# A nanobody against the RelE toxin

The starting design was a nanobody of 126 residues, and the model could not place it on its target with any confidence. That target was the addiction module toxin RelE from the Parcubacteria group, possibly a single domain of it. All structures and binding effects described here were inferred by computation, and none was observed.

Target sequence: MKIVILFTVHTFLDKLDAPVRSEAYKLLDLLEQYGHSLSMPVAKPIGGGLWELRLTGRPQIRMLYSFCDGFPVVVIALQKQRSALPQSAIELAKRRFSEYCK

Starting design: QVQLVESGGGLVQAGGSLRLSCAASGRYFNPYAMGWFRQAPGKEREIVGAIRGPKGRIYYADSVRGRVTISRDYAQNTVYLQMNSLKPEDTAVYYCAARRELSGGIPLKPEEYDYWGQGTQVTVSS

Residues are numbered sequentially along each chain, without an antibody numbering scheme. Every substitution was made in the nanobody, on the running best.

## 1. Tyr28Gly

Tyr28 in CDR1 had no reliable contacts, since the starting design lacked a settled pose. Predicted binding was diminished by Tyr28Gly. The variant could not be placed either, so contacts offered no explanation.

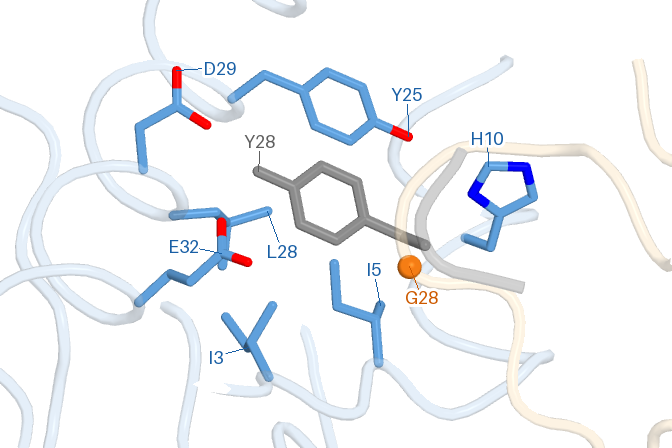
Tyr28Gly with target Ile3, Ile5, Tyr25, Leu28, Asp29 and Glu32, showing the old side chain in gray, the new in orange and the target's residues in blue. Here and below, any dashes link polar atoms that lie close in one sampled model; the text counts only contacts that most of the models share.

## 2. Gly53Tyr

Gly53 in CDR2 likewise had no known partner. The binder carrying Gly53Tyr underperformed the running best in modelled binding. Its placement stayed uncertain, though the loop may have lacked room for a ring.

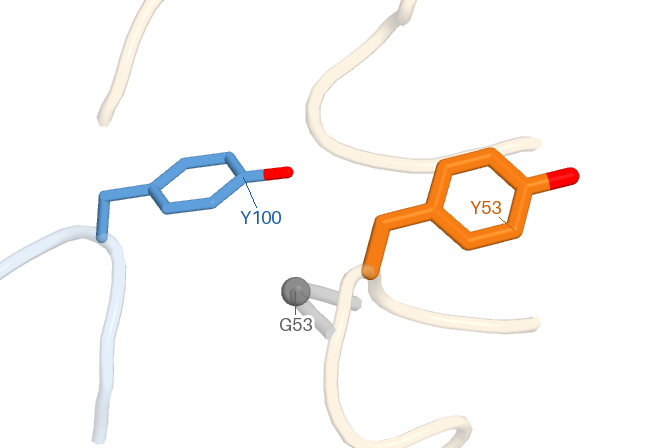
Gly53Tyr with target Tyr100.

## 3. Pro54Gly

Pro54, also in CDR2, had no assignable contacts. According to the prediction, Pro54Gly made the binder far better at holding the target, and it was carried forward. A credible pose emerged, with the Gly54 backbone hydrogen-bonded to target Tyr100. Proline restricts the backbone and lacks an amide hydrogen, so glycine probably freed the loop to make this close approach.

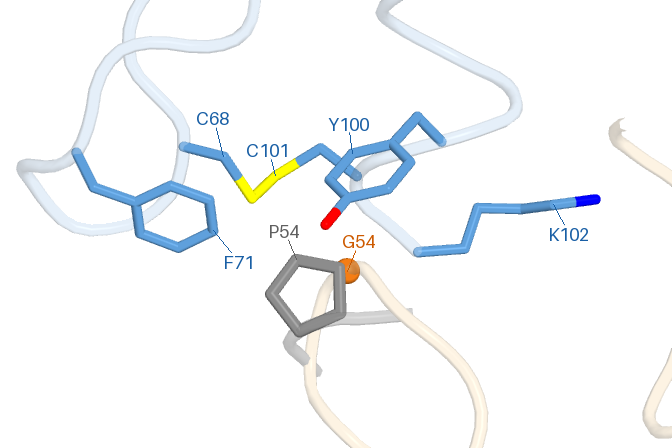
Pro54Gly with target Cys68, Phe71, Tyr100, Cys101 and Lys102.

## 4. Arg100Val

The binder's Arg100, in CDR3, rested against target Phe7. Introducing Arg100Val gave an improvement in computed binding, and this became the running best. Valine kept the Phe7 contact, and binder Tyr32 now met target Tyr100, although binder Arg52 lost a hydrogen bond to the backbone of target Glu99. A compact, nonpolar side chain plausibly suited this spot better than a long, charged one.

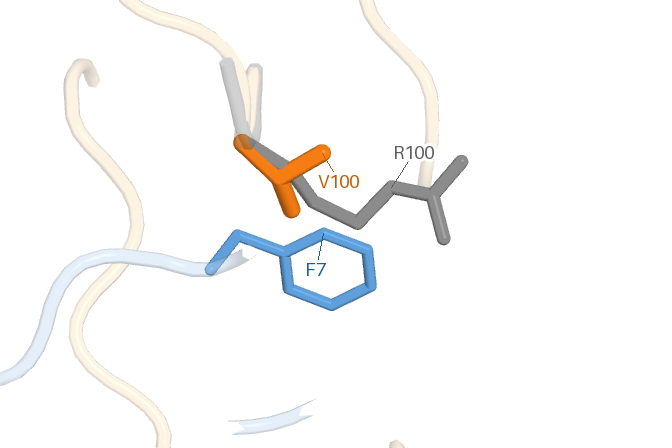
Arg100Val with target Phe7.

## 5. Val100Phe

The binder's Val100 lay against target Phe7. With Val100Phe, expected affinity decreased. The new ring still touched Phe7 and binder Arg52 regained its bond to target Glu99, but binder Asn30 lost its hydrogen bond to the backbone of target Ile5. The extra bulk may have nudged CDR1 out of position.

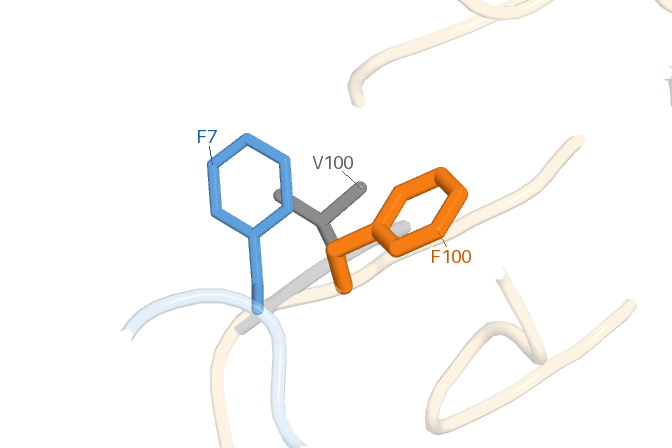
Val100Phe with target Phe7.

## 6. Asn30Tyr

Asn30 in CDR1 touched target Val4 and hydrogen-bonded to the backbone of target Ile5. Predicted binding was enhanced by Asn30Tyr, which joined Pro54Gly + Arg100Val in the running best.

Tyrosine kept the Val4 contact and gave up the hydrogen bond, while framework Tyr74 left Val4. Binder Tyr28 now formed a backbone-to-backbone hydrogen bond with target Ile5 and leaned on target Glu32, and binder Phe29 reached Ile5. The benefit seemed to come from a reseating of the loop along the target's N-terminal stretch.

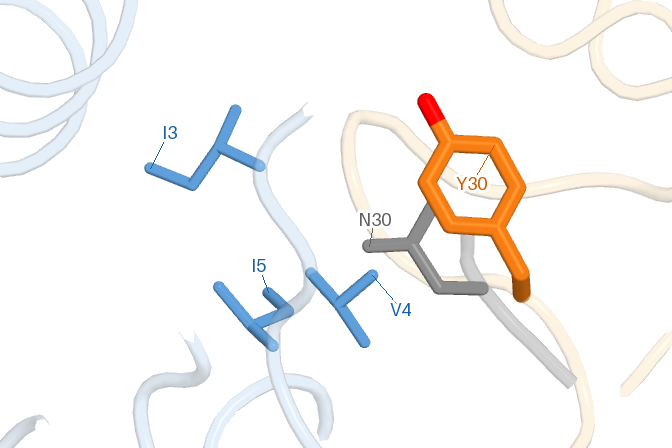
Asn30Tyr with target Ile3, Val4 and Ile5.

## 7. Tyr28Trp

Binder Tyr28 now nestled among target Ile3, Ile5, Tyr25, Leu28 and Glu32, with hydrogen bonds to Asp29 and Glu32 and the backbone link to Ile5. The Tyr28Trp variant fell far short of the running best in modelled binding.

Tryptophan touched the same residues and still bonded to Glu32, but the hydrogen bonds to Asp29 and Ile5 disappeared. Binder Arg27 traded its contact with target Tyr25 for a salt bridge to Glu32, and binder Phe29 left Ile5. The larger ring probably shifted the loop.

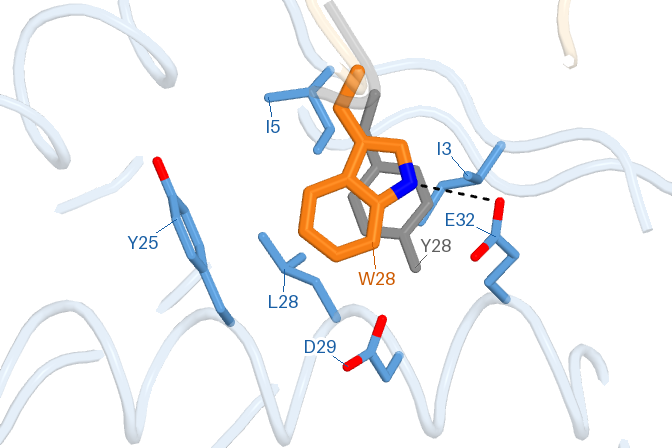
Tyr28Trp with target Ile3, Ile5, Tyr25, Leu28, Asp29 and Glu32.

## 8. Gly53Ser

Gly53 in CDR2 only grazed target Tyr100. By the prediction, Gly53Ser made the binder far worse at holding the target. No reliable pose remained. Since tyrosine had also fared poorly here, the loop may have needed a backbone shape or tight clearance that glycine allows.

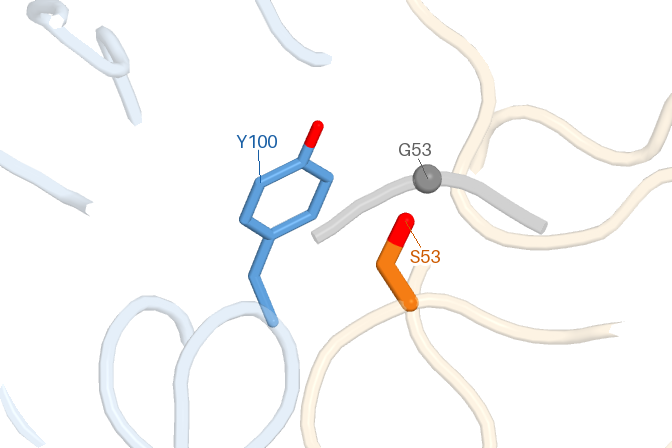
Gly53Ser with target Tyr100.

## 9. Tyr28Phe

Binder Tyr28 combined nonpolar packing with hydrogen bonds to target Asp29 and Glu32. Introducing Tyr28Phe, which removed only the hydroxyl, brought a steep decline in computed binding.

The ring stayed among target Ile3, Ile5, Tyr25 and Leu28, but all the residue's hydrogen bonds were lost, including the backbone link. Binder Arg27 and Phe29 changed as in step 7, and binder Tyr32 left target Tyr100. The hydroxyl apparently anchored the loop by tying the ring to the acidic residues.

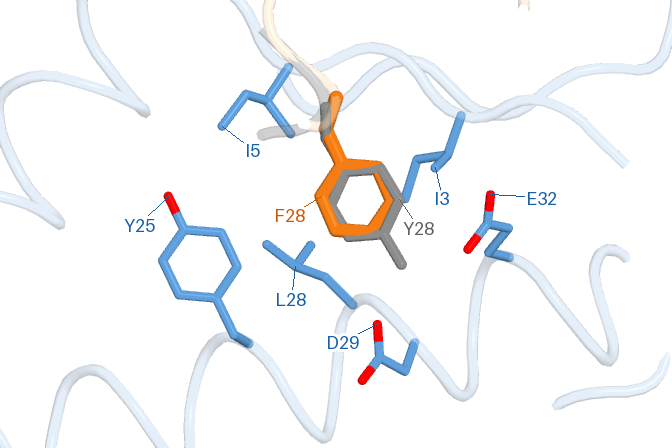
Tyr28Phe with target Ile3, Ile5, Tyr25, Leu28, Asp29 and Glu32.

## 10. Tyr28Ile

The ring of binder Tyr28 sat against target Ile3, Ile5, Tyr25 and Leu28. With Tyr28Ile, expected affinity dropped sharply. The model could no longer place the binder reliably. Isoleucine is nonpolar but shorter, and presumably could neither fill the site nor engage its acidic edge.

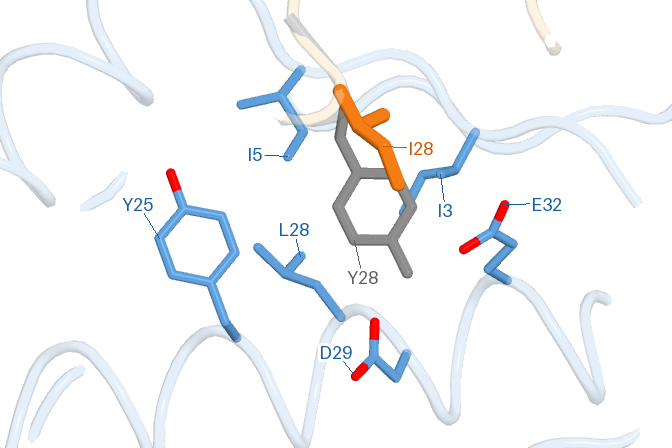
Tyr28Ile with target Ile3, Ile5, Tyr25, Leu28, Asp29 and Glu32.

## 11. Gly54Trp

Gly54 in CDR2 bonded through its backbone to target Tyr100. Predicted binding was greatly diminished by Gly54Trp.

Tryptophan reached target Val4, Cys68, Phe71 and Tyr100, but the backbone bond vanished. Binder Arg52 lost its hold on target Lys102, and binder Lys55 no longer lay against target Asp69. The added nonpolar contact probably came at the cost of wedging CDR2 away from the target's C-terminus.

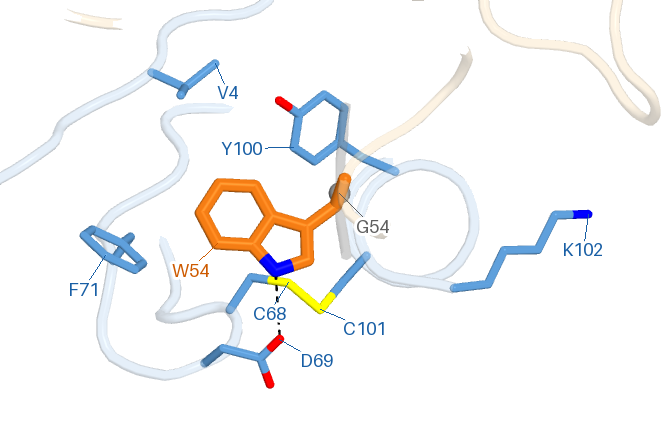
Gly54Trp with target Val4, Cys68, Asp69, Phe71, Tyr100, Cys101 and Lys102.

## 12. Gly54Val

Gly54 met target Tyr100 through its backbone hydrogen bond. The binder carrying Gly54Val underperformed the running best by a wide margin in the model.

Valine touched target Cys68, Phe71 and Tyr100 without making that bond. Binder Tyr74 regained target Val4, but binder Arg52 no longer rested on target Lys102, nor binder Leu102 on target Leu6. Taken with proline and tryptophan, this suggested that even a modest side chain hindered the backbone's approach.

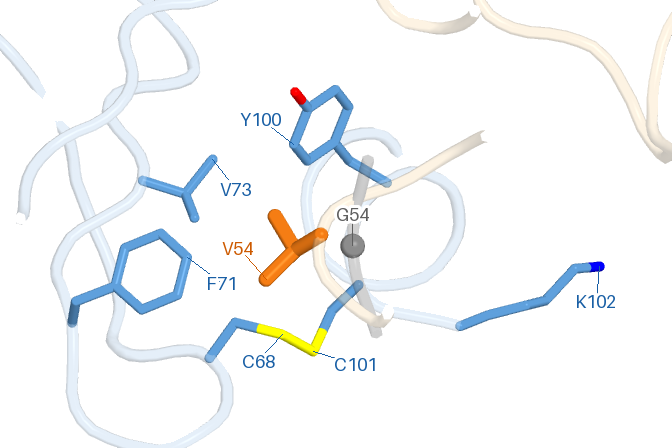
Gly54Val with target Cys68, Phe71, Val73, Tyr100, Cys101 and Lys102.

## 13. Val100Ile

The binder's Val100 contacted target Phe7. According to the prediction, Val100Ile left the binder far worse at holding the target. Isoleucine still met Phe7 and nothing changed elsewhere, so the contacts did not explain the loss. A tight size limit would fit, as arginine and phenylalanine are also larger than valine, though it would not explain why one extra carbon cost so much.

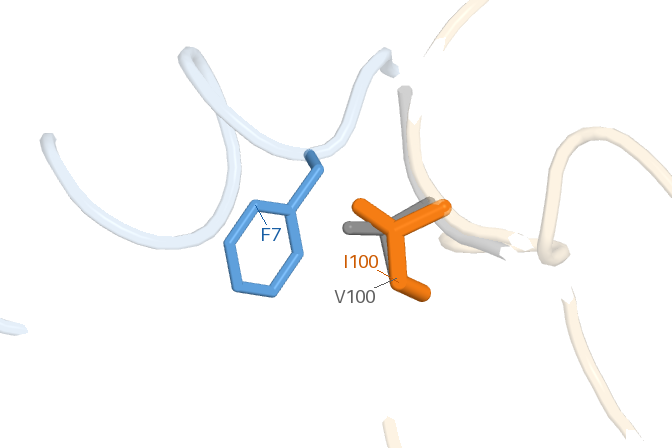
Val100Ile with target Phe7.

## 14. Tyr28Thr

Binder Tyr28 spanned from target Ile3 and Ile5 to Asp29 and Glu32. Introducing Tyr28Thr produced a large decline in computed binding. The pose became uncertain. Threonine has a hydroxyl, but probably holds it too near the backbone to reach the acidic pair, and offers little surface for packing.

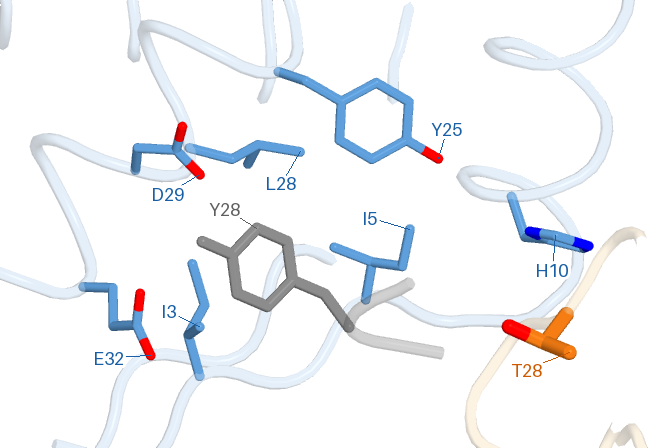
Tyr28Thr laid onto the earlier design's pose, with target Ile3, Ile5, Tyr25, Leu28, Asp29 and Glu32.

## 15. Tyr28Leu

Binder Tyr28 touched both the nonpolar and the acidic parts of its site. With Tyr28Leu, expected affinity fell steeply. No dependable placement was found. Leucine differs from isoleucine in its branching, yet shared its outcome, which suggested that hydrophobicity alone was insufficient here.

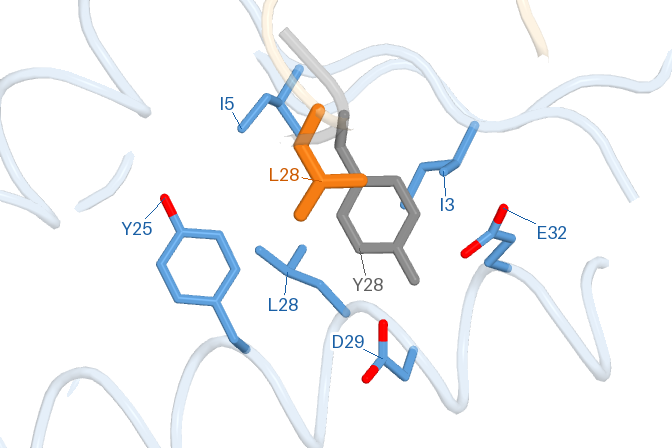
Tyr28Leu with target Ile3, Ile5, Tyr25, Leu28, Asp29 and Glu32.

## 16. Lys55Asn

Lys55 in CDR2 lay along target Asp69, Cys101 and Lys102, forming a salt bridge with Asp69 and a backbone-to-backbone hydrogen bond with Lys102. Predicted binding was much weakened by Lys55Asn. The binder lost its defined pose. Asparagine is short and neutral, so it likely forfeited both the salt bridge and the packing of lysine's long stem.

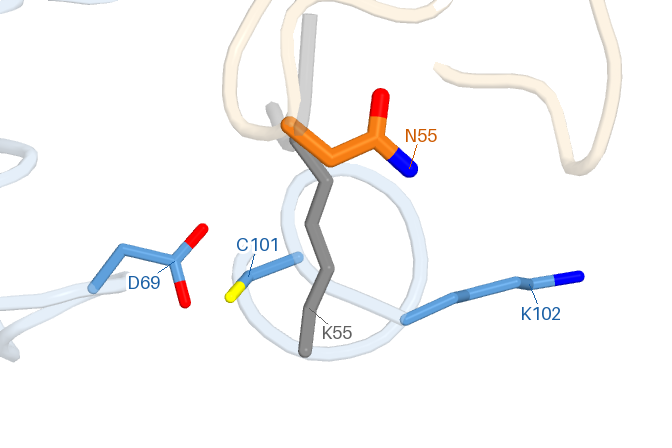
Lys55Asn with target Asp69, Cys101 and Lys102.

## 17. Phe29Leu

Phe29 in CDR1 fitted against target Ile5, Leu6, Phe7 and His10. The Phe29Leu variant trailed far behind the running best in modelled binding. It could not be positioned with confidence. Leucine may have been too small to replace a flat ring on this partly aromatic surface, or to support the loop's shape.

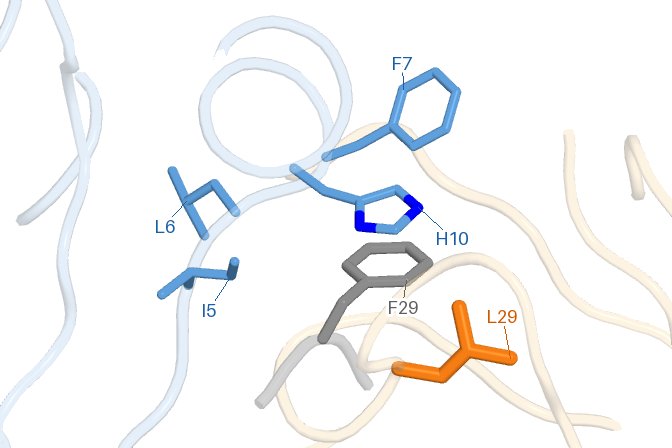
Phe29Leu laid onto the earlier design's pose, with target Ile5, Leu6, Phe7 and His10.

## 18. Tyr115Trp

Tyr115 in CDR3 only brushed target Phe7. By the prediction, Tyr115Trp made the binder much worse at holding the target. No trustworthy pose resulted. Such a light contact did not account for the loss, though the larger ring may have disturbed CDR3 itself.

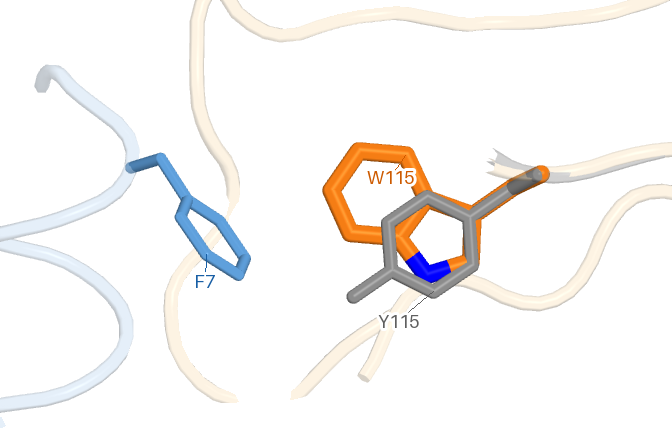
Tyr115Trp laid onto the earlier design's pose, with target Phe7.

## The best design

The best design overall was that of step 6, carrying Asn30Tyr + Pro54Gly + Arg100Val. It was predicted to bind far better than the start, through a confidently modelled interface.

Final design: QVQLVESGGGLVQAGGSLRLSCAASGRYFYPYAMGWFRQAPGKEREIVGAIRGGKGRIYYADSVRGRVTISRDYAQNTVYLQMNSLKPEDTAVYYCAARVELSGGIPLKPEEYDYWGQGTQVTVSS

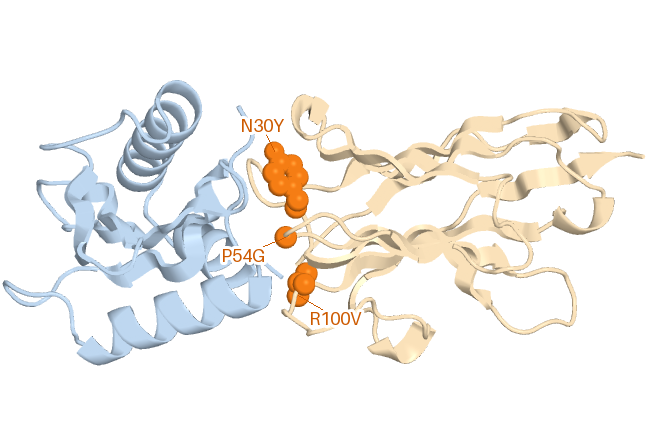
The whole final complex, with the target in pale blue, the binder in pale orange and the side chains that differ from the start as orange spheres.

## What this target wants

The predictions favored a binder that gripped both ends of the target chain. At the N-terminal stretch and nearby helix, CDR1 did best with Tyr28, whose ring filled a nonpolar site and whose hydroxyl could reach target Asp29 and Glu32. Beside it, aromatic side chains were favored at binder positions 29 and 30, covering target Val4 to His10.

At the C-terminal end, CDR2 did best with glycines at 53 and 54, letting its backbone approach target Tyr100, and a long, positive Lys55 facing target Asp69. In CDR3, the compact Val100 was preferred against target Phe7. Binder Arg27, Tyr32, Arg52, Tyr74 and Leu102 also made contacts, but their preferences went untested.

The predictions argued against replacing binder Tyr28, adding side chains at 53 or 54, shrinking Phe29, swapping Lys55 for a short neutral residue, or enlarging Val100 or Tyr115. Extra nonpolar contact was not favored where it cost the backbone hydrogen bonds that appeared to seat the loops.